# Side-chain swaps in an antibody Fv against a plasmid stabilization protein

The surface covered by this antibody Fv runs across helices near the target's N-terminus, a neighbouring strand and the adjoining loops, and it mixes hydrophobic, polar and charged side chains. The target is a plasmid stabilization protein from Candidatus Kaiserbacteria, or possibly one domain of it.

Target sequence: MDRNQKFLKRLSNKEFDAVEHILRKILVRDTSSLDIKKLSSYKDVYRVRIGSIRIIFLDTGNHTEVLEISRRSEKTYKDF

Starting Fv: VH: QVQLVESGGGVVQPGRSLRLSCAASGFQVSSVDMHWVRQAPGKGLEWVAVIRNEGGEKSYIESVKGRFTISRDNSKNTLYLQMNSLRVEDTAVYYCALLKTIAGILIPNWGQGTLVTVSS VL: DVVMTQSPLSLAVTLGQPASISCRSTQSLLDDDGNSFVNWFQQRPGQSPRRLIYKLSRRGSGVPDRFSGSESGTDFTLKISRVEAEDVGLYYCMQLPENSATFGQGTKVEIK

A model of the two together, with the target as the first chain:
Amino acid sequence: MDRNQKFLKRLSNKEFDAVEHILRKILVRDTSSLDIKKLSSYKDVYRVRIGSIRIIFLDTGNHTEVLEISRRSEKTYKDF
Amino acid sequence: QVQLVESGGGVVQPGRSLRLSCAASGFQVSSVDMHWVRQAPGKGLEWVAVIRNEGGEKSYIESVKGRFTISRDNSKNTLYLQMNSLRVEDTAVYYCALLKTIAGILIPNWGQGTLVTVSS
Amino acid sequence: DVVMTQSPLSLAVTLGQPASISCRSTQSLLDDDGNSFVNWFQQRPGQSPRRLIYKLSRRGSGVPDRFSGSESGTDFTLKISRVEAEDVGLYYCMQLPENSATFGQGTKVEIK
């Protein structure tokens, strides 16, 4: 199980439901209502915040991939 | 909100044609793989076809190859299933579906379905 | 190709009693930790399918805790600890290989 899947397994049901909702929006590029920010140091990489949870994802227009899911107090993973 | 609404079902005679539509809202049909799945009365779900977002590659279950064509119109944000040479065995509720995995999680979206009845 | 085989195909259960549905895959679709990639769907009469169990044996939003999933190798089980009237319907296991979705044949759950 990769690091993101291990993180998801530890979430409460309420937290998991919130993350799933956001992942659904990311998948279909319905992100206008999200707390989203482009990470200028990387090509096509974005960050969404959900309370204490942060999702970092790649969106090239043709491909969407979650790079990292973590809590905001956790050390940021920099090697994507 | 993601929404999928199928239409175009009805009663037709064997050998005739019918085109199903799936109007999408809340996302672009060109940005994800889109599927048709059907369910004959009293039977299970059967995958029918997919059109991929990249390149528009199409795949079909063997029993419909050469008779059915999946397509999309990006300007109308609509998925289609053209069904030719219909047979009684094609009688089913037809669902359009978004079936995609992200971060290892399957995130499905289904329409309400549209009924196709092929009978004399 | 991945083939999913369910048993039983029909199950009549007394209210409040447990129910168990098995699904067998022709291929082991486990991650490095031995966790399954099988999804379980429920379809109530007249409705579209809804996701019941994710990968990681996690229940979908709004799914009661009487539903649970387990796996051993290529064998997967959906359990309902106490069947309620609202549990009537069809149940499917499903995997999403690279090119297409693969469904089990479905199990019809009824109240006897």
């Amino acid at each position: 199980m990769d690091r993101n899947q291990k993180f998801l397994k530890r979430l409460s049901n309420k937290e998991f439901d919130a993350v799933e909702h956001i992942l659904r929006k990311i998948l279909v590029r319905d992100t206008s209502s999200l707390d989203i920010k482009k990470l200028s140091s990387y090509k096509d990489v974005y960050r969404v915040r959900i309370g204490s949870i942060r999702i970092i994802f790649l969106d090239t227009g043709n491909h969407t991939e979650v790079l990292e899911i973590s809590r905001r107090s956790e050390k940021t993973y920099k090697d994507f | 909100q993601v929404q999928l609404v199928e239409s175009g079902g009805g009663v037709v005679q064997p050998g005739r044609s019918l085109r199903l539509s799936c109007a999408a809202s809340g996302f672009q049909v060109s940005s994800v793989d889109m599927h048709w799945v059907r369910q004959a009365p009293g039977k299970g779900l059967e995958w029918v076809a997919v059109i991929r977002n990249e390149g528009g590659e199409k795949s079909y279950i063997e029993s419909v190859k050469g008779r059915f064509t999946i397509s999309r119109d990006n300007s109308k944000n609509t998925l289609y299933l053209q069904m030719n040479s219909l047979r009684v065995e094609d009688t089913a509720v037809y669902y359009c579906a978004l079936l995609k995995t992200i971060a290892g999680i399957l995130i499905p979206n289904w329409g309400q379905g549209t009924l196709v009845t092929v009978s004399s | 190709d991945v083939v999913m085989t369910q048993s039983p195909l029909s199950l009549a259960v007394t209210l409040g009693q447990p129910a168990s549905i098995s699904c067998r895959s022709t291929q082991s679709l486990l991650d490095d930790d031995g966790n399954s990639f099988v999804n379980w769907f429920q379809q109530r009469p007249g409705q579209s399918p809804r996701r019941l169990i994710y990968k990681l044996s996690r229940r979908g939003s709004g799914v009661p805790d009487r539903f649970s999933g387990s796996e051993s190798g290529t064998d997967f089980t959906l359990k309902i600890s106490r069947v309620e009237a609202e549990d009537v319907g069809l149940y499917y296991c499903m995997q999403l290989p690279e090119n297409s979705a693969t469904f089990g044949q479905g199990t019809k759950v009824e109240i006897k």

All structures and outcomes here came from computation, and none from experiment. Residues are numbered sequentially along each chain, not by an antibody scheme. A script chose each round's swaps and applied them to the baseline, the best design up to that point. The starting Fv could not be placed on the target with confidence.

## The CDR-H2 and CDR-L1 loops

Round 1 combined heavy-chain p.Asn53Ser in CDR-H2 with light-chain p.Leu30Val in CDR-L1, and the pair was annotated as neutral for predicted affinity. Both swaps shortened a side chain while keeping its polar or hydrophobic character. The binding pose was uncertain before and after, and neither swap was kept.

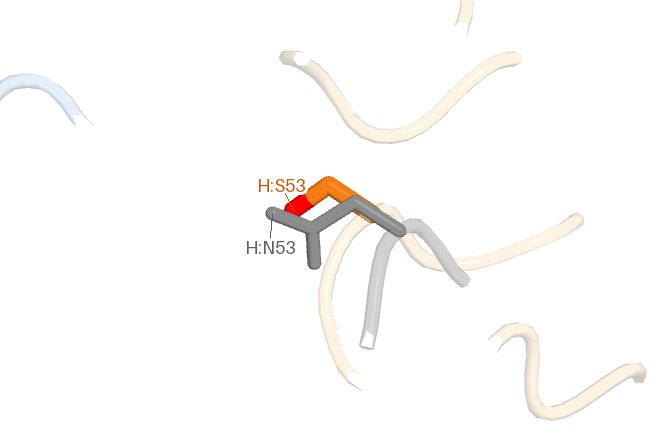
Heavy-chain p.Asn53Ser, with the old binder laid onto the new pose and the old side chain gray, the new one orange and target residues blue, though none is near enough to draw here. Each close-up shows one of several predicted models, with close polar atoms joined by dashes; the discussion ignores those that don't recur across predictions.

In round 2, the heavy-chain p.Glu54Ile variant looked like neither a better nor a worse binder than the baseline in the model. Trading a CDR-H2 acid for a branched hydrocarbon left the pose unresolved, so there were no reliable contacts to interpret. Glu54 stayed.

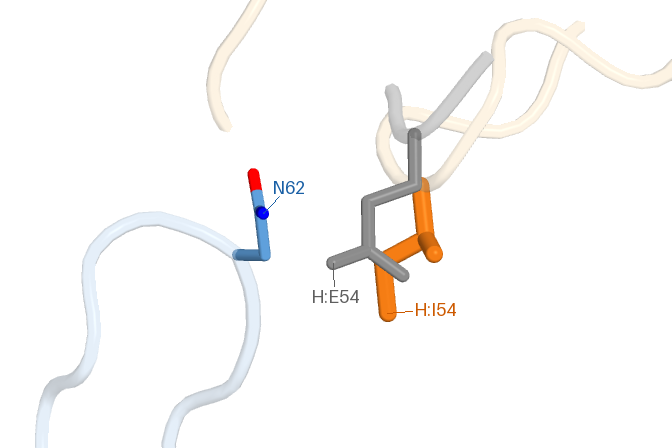
Heavy-chain p.Glu54Ile near target Asn62.

Introducing light-chain p.Asp31Tyr in round 3 left predicted affinity essentially unchanged. An aromatic ring in CDR-L1 offered more surface to bury than aspartate, but the Fv still had no settled position. The swap was dropped.

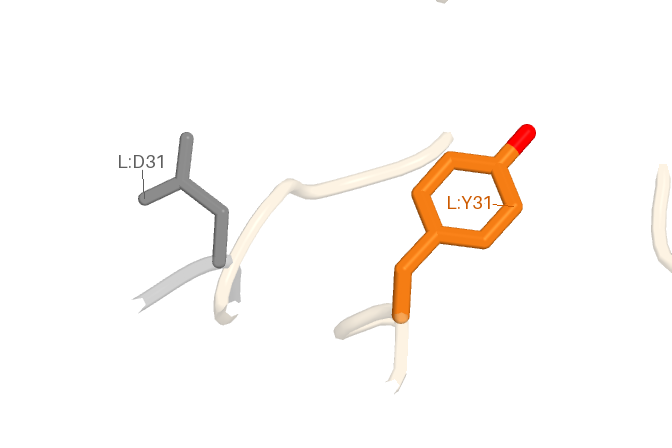
Light-chain p.Asp31Tyr, with the old binder laid onto the new pose and no target residue close enough to show.

## Along the CDR-H3 loop

The heavy-chain p.Ile105Glu variant of round 4 was predicted to perform worse against the target than the baseline. It put a charge into a largely hydrophobic stretch of CDR-H3, which would be costly if that stretch had to be buried. With both poses uncertain, this was only an inference. Ile105 was retained.

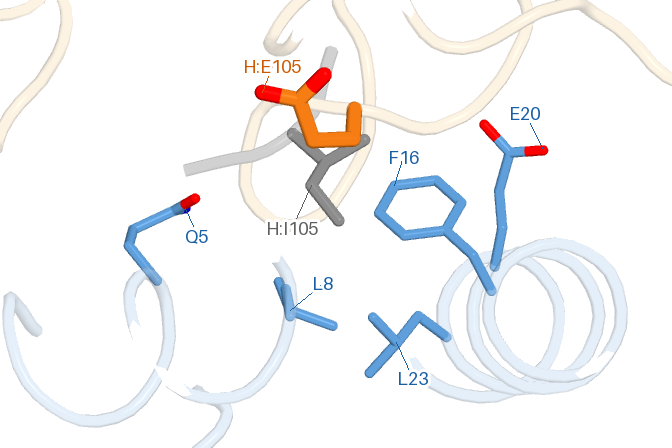
Heavy-chain p.Ile105Glu among target Gln5, Leu8, Phe16, Glu20 and Leu23.

Round 5 paired heavy-chain p.Lys100Gln and p.Ile107Phe, and the prediction flagged the variant as probably looser than the baseline. One swap removed a positive charge and the other added a bulky ring. No dependable pose emerged to apportion the loss, and both were set aside.

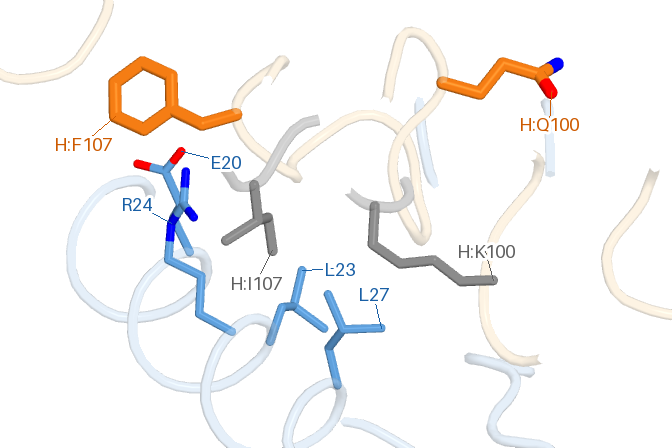
Heavy-chain p.Ile107Phe and p.Lys100Gln beside target Glu20, Leu23, Arg24 and Leu27.

With heavy-chain p.Ile102Leu and light-chain p.Phe37Tyr in place in round 6, modelled binding was stronger than for the baseline. The Fv now had a credible pose, in which heavy-chain Leu102 rested against target Leu23 and Leu27 on a helix and Thr64 on the strand. Light-chain Tyr37 only grazed target Gln5. Leucine branches farther from the backbone than isoleucine and may have fitted between helix and strand more easily, although neither swap was tested alone. Both entered the baseline.

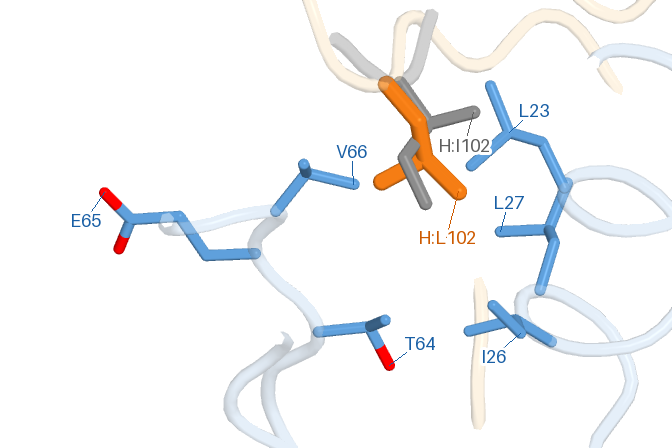
Heavy-chain p.Ile102Leu with target Leu23, Ile26, Leu27, Thr64, Glu65 and Val66.

## The target's strand and adjoining loop

Round 7 tried heavy-chain p.Asn53Ser by itself, and its predicted effect was annotated as affinity-enhancing. Asparagine and serine each hydrogen-bonded to the backbone of target Asn62, but with serine, the neighbouring heavy-chain Glu54 also came to lie against target His63. The shorter side chain perhaps let the two loops sit closer. The same swap had been part of a neutral pair in round 1, so its benefit may have depended on an established pose. Ser53 was carried forward.

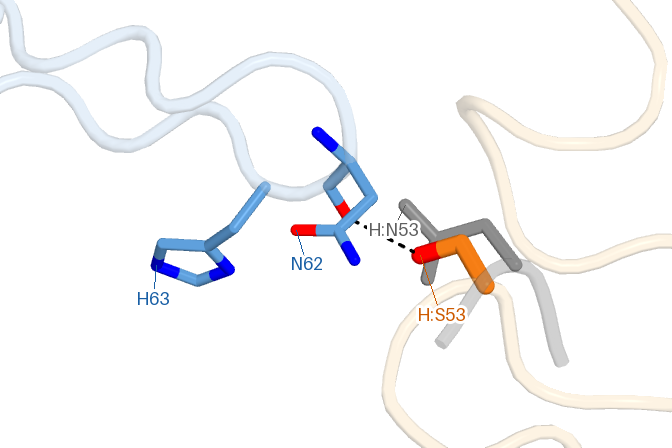
Heavy-chain p.Asn53Ser next to target Asn62 and His63.

In round 8, the heavy-chain p.Leu102Gln variant looked like a far worse binder than the baseline in the model. Leucine had nestled among target Leu23, Leu27, Thr64 and Val66, whereas with glutamine the Fv could no longer be placed reliably. An amide would probably shed water in this mostly nonpolar site without finding replacement hydrogen bonds. Together with round 6, this suggested that both hydrophobicity and shape mattered here. Leu102 stayed.

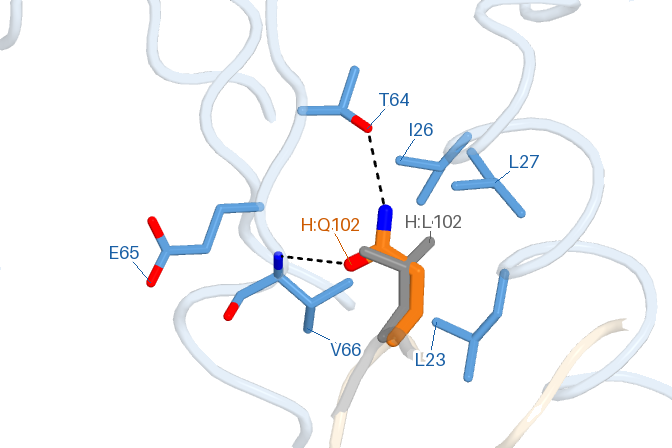
Heavy-chain p.Leu102Gln surrounded by target Leu23, Ile26, Leu27, Thr64, Glu65 and Val66.

Introducing heavy-chain p.Ser53Ala and p.Gly104Tyr in round 9 sharply decreased predicted affinity. Ser53 had bonded to the backbone of target Asn62, Gly104 in CDR-H3 had brushed target Gln5, and the variant had no trustworthy pose. Alanine lacks serine's hydroxyl, while tyrosine adds bulk and restricts the backbone where glycine was flexible. Either could have done the damage, and neither was kept.

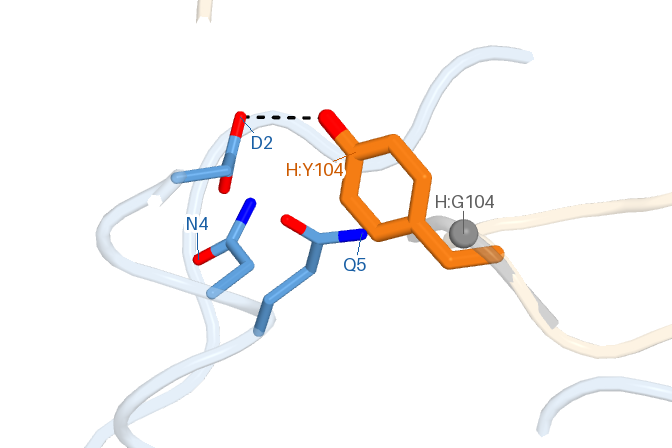
Heavy-chain p.Gly104Tyr near target Asp2, Asn4 and Gln5.

## Around the target helix bearing Arg24 and Leu27

The heavy-chain p.Lys100Gln variant of round 10 was predicted to perform better against the target than the baseline. Both side chains lay against target Leu27, and the contacts changed elsewhere. Heavy-chain Glu54 exchanged its packing against target Asn62 for a backbone-to-backbone hydrogen bond, heavy-chain Leu102 reached target Glu65, and light-chain Asp33 met target Met1.

Glutamine may have kept a slender fit while removing a charge from beside a hydrophobic residue. The result also cast suspicion on p.Ile107Phe in round 5, though that round used a different baseline. Gln100 was adopted.

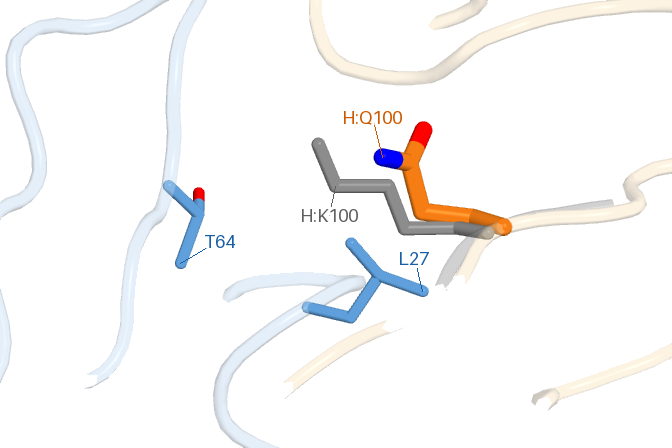
Heavy-chain p.Lys100Gln beside target Leu27 and Thr64.

Round 11 combined heavy-chain p.Gly26Leu and p.Gln100Ile, and the prediction flagged the variant as probably much looser than the baseline. Gly26 in CDR-H1 had skimmed target Val28 and Gln100 had leaned on target Leu27, but after the swaps the pose became uncertain. Leucine may have distorted a glycine-dependent turn, or isoleucine may have been too wide near the backbone. The two effects could not be separated, and both swaps were discarded.

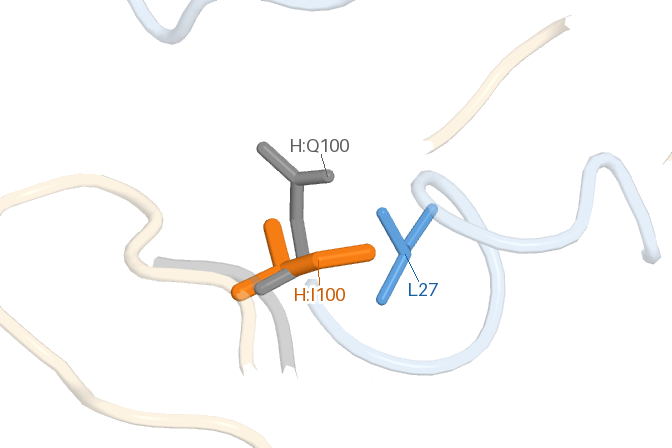
Heavy-chain p.Gln100Ile against target Leu27.

With heavy-chain p.Ser31Thr and p.Pro108Asp in place in round 12, computed binding was stronger than for the baseline. Ser31 in CDR-H1 had made only glancing contact with target Leu27, Gly61 and Asn62. Thr31 instead packed against target Arg29 and hydrogen-bonded to it through both backbone and side chain.

In CDR-H3, Pro108 had scarcely reached target Arg24, whereas Asp108 formed a salt bridge and a backbone hydrogen bond with it. Each swap thus gave an arginine a polar partner, and their separate shares of the gain remained unknown. Both were carried forward.

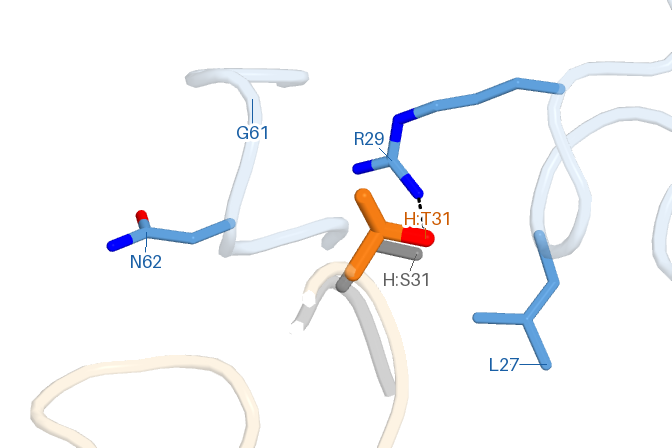
Heavy-chain p.Ser31Thr with target Leu27, Arg29, Gly61 and Asn62.

## The target's N-terminal region

Round 13 paired light-chain p.Leu30Val and p.Asn35Asp, and the annotation was neutral for predicted affinity. Position 30 held no lasting contact with the target as either leucine or valine. Asn35 had lightly touched target Met1, while Asp35 packed against it and formed a salt bridge with target Lys9. The added contacts brought no clear gain, so the baseline stood.

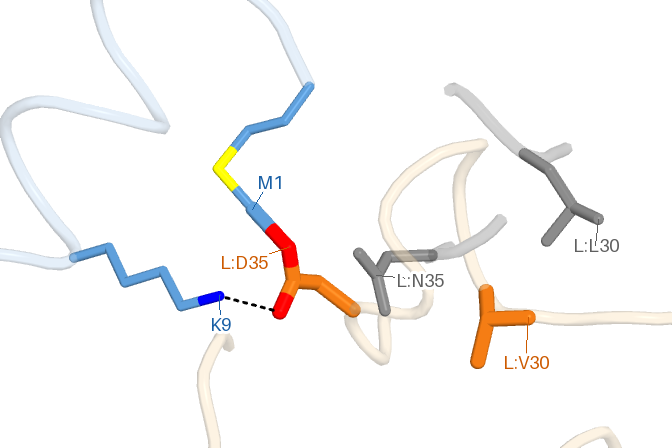
Light-chain p.Asn35Asp and p.Leu30Val, shown with target Met1 and Lys9.

In round 14, the variant carrying light-chain p.Asn35Asp alone looked neither better nor worse than the baseline in predicted binding. The Met1 packing and Lys9 salt bridge reappeared, while light-chain Arg58 lost a hydrogen bond to the backbone of target Leu8. That loss may have offset the gain, or the salt bridge may have barely repaid the cost of desolvating its charges. The similar result in round 13 implied that p.Leu30Val mattered little. Asn35 stayed.

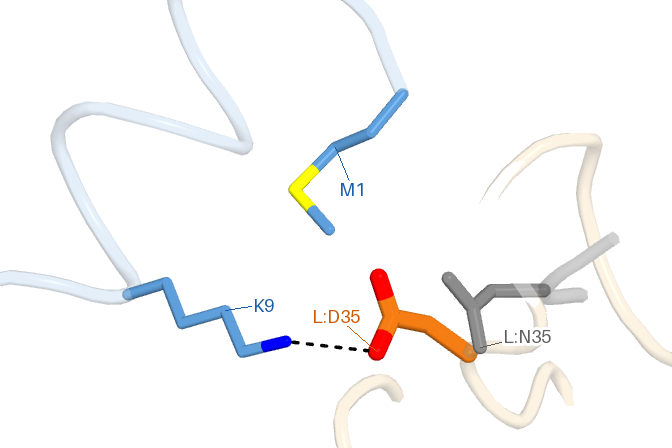
Light-chain p.Asn35Asp near target Met1 and Lys9.

Introducing heavy-chain p.Ile105Glu and light-chain p.Tyr37Arg in round 15 greatly decreased predicted affinity. Ile105 had sat against target Leu8, Phe16 and Leu23, Tyr37 had no consistent target contact, and the variant's pose was unreliable. A carboxylate among those hydrophobic residues was the likelier cause, since p.Ile105Glu alone had also fared worse in round 4, although Arg37 may have contributed. Neither swap was kept.

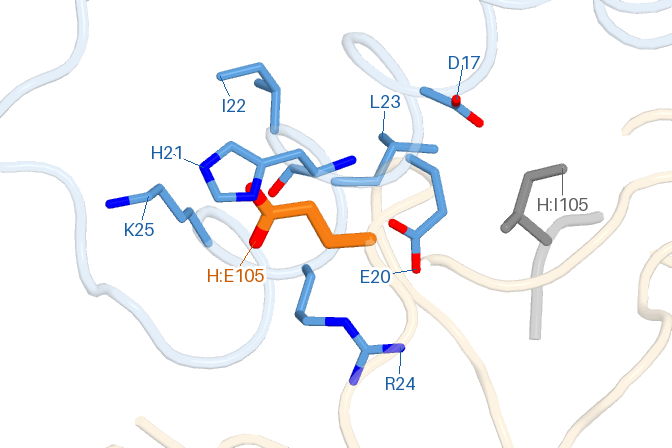
Heavy-chain p.Ile105Glu, with the variant laid onto the earlier design's pose, near target Asp17, Glu20, Leu23 and Arg24.

## The interface as a whole

The best design was the one from round 12, which had a confidently modelled interface and was predicted to bind far better than the starting Fv. It carried heavy-chain p.Ser31Thr, p.Asn53Ser, p.Lys100Gln, p.Ile102Leu and p.Pro108Asp, plus light-chain p.Phe37Tyr.

Final Fv: VH: QVQLVESGGGVVQPGRSLRLSCAASGFQVSTVDMHWVRQAPGKGLEWVAVIRSEGGEKSYIESVKGRFTISRDNSKNTLYLQMNSLRVEDTAVYYCALLQTLAGILIDNWGQGTLVTVSS VL: DVVMTQSPLSLAVTLGQPASISCRSTQSLLDDDGNSYVNWFQQRPGQSPRRLIYKLSRRGSGVPDRFSGSESGTDFTLKISRVEAEDVGLYYCMQLPENSATFGQGTKVEIK

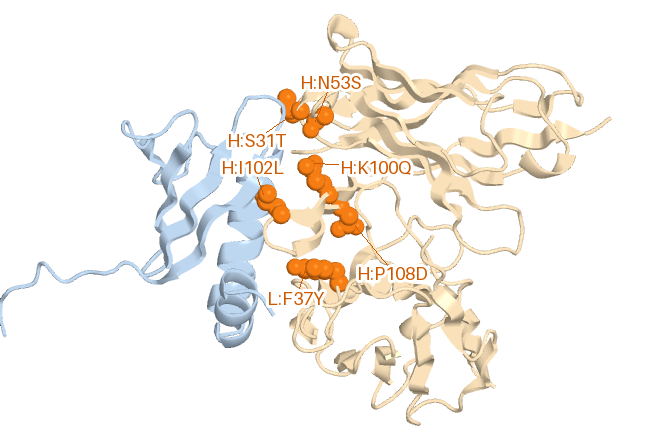
The final complex, with the target pale blue, the binder pale orange and the side chains that differ from the start as orange spheres.

The predictions favored a hydrophobic CDR-H3 at the centre, with heavy-chain Leu102, Ala103, Ile105 and Ile107 together covering target Leu8, Phe16, Leu23, Leu27 and Val66. Beside target Leu27, they preferred neutral glutamine to lysine at heavy-chain position 100.

Around that centre they favored polar partners on the heavy chain: a small hydrogen-bonding Ser53 for the target's Asn62 backbone and, tested as a pair, Thr31 for Arg29 and acidic Asp108 for Arg24. The light chain added contacts that no swap probed, with Arg51 and Tyr54 engaging target Glu20, and Arg58 bonding to target Asn13 and the backbones of Leu8 and Leu11.

The clearest things to avoid were a polar side chain at heavy-chain position 102 and a negative charge at 105. Bulk at heavy-chain Gly26, Gly104 or Ile107, alanine at 53 and isoleucine at 100 were suspect, as was arginine at light-chain 37, but each appeared only in a pair. An extra salt bridge to target Lys9 offered no predicted advantage.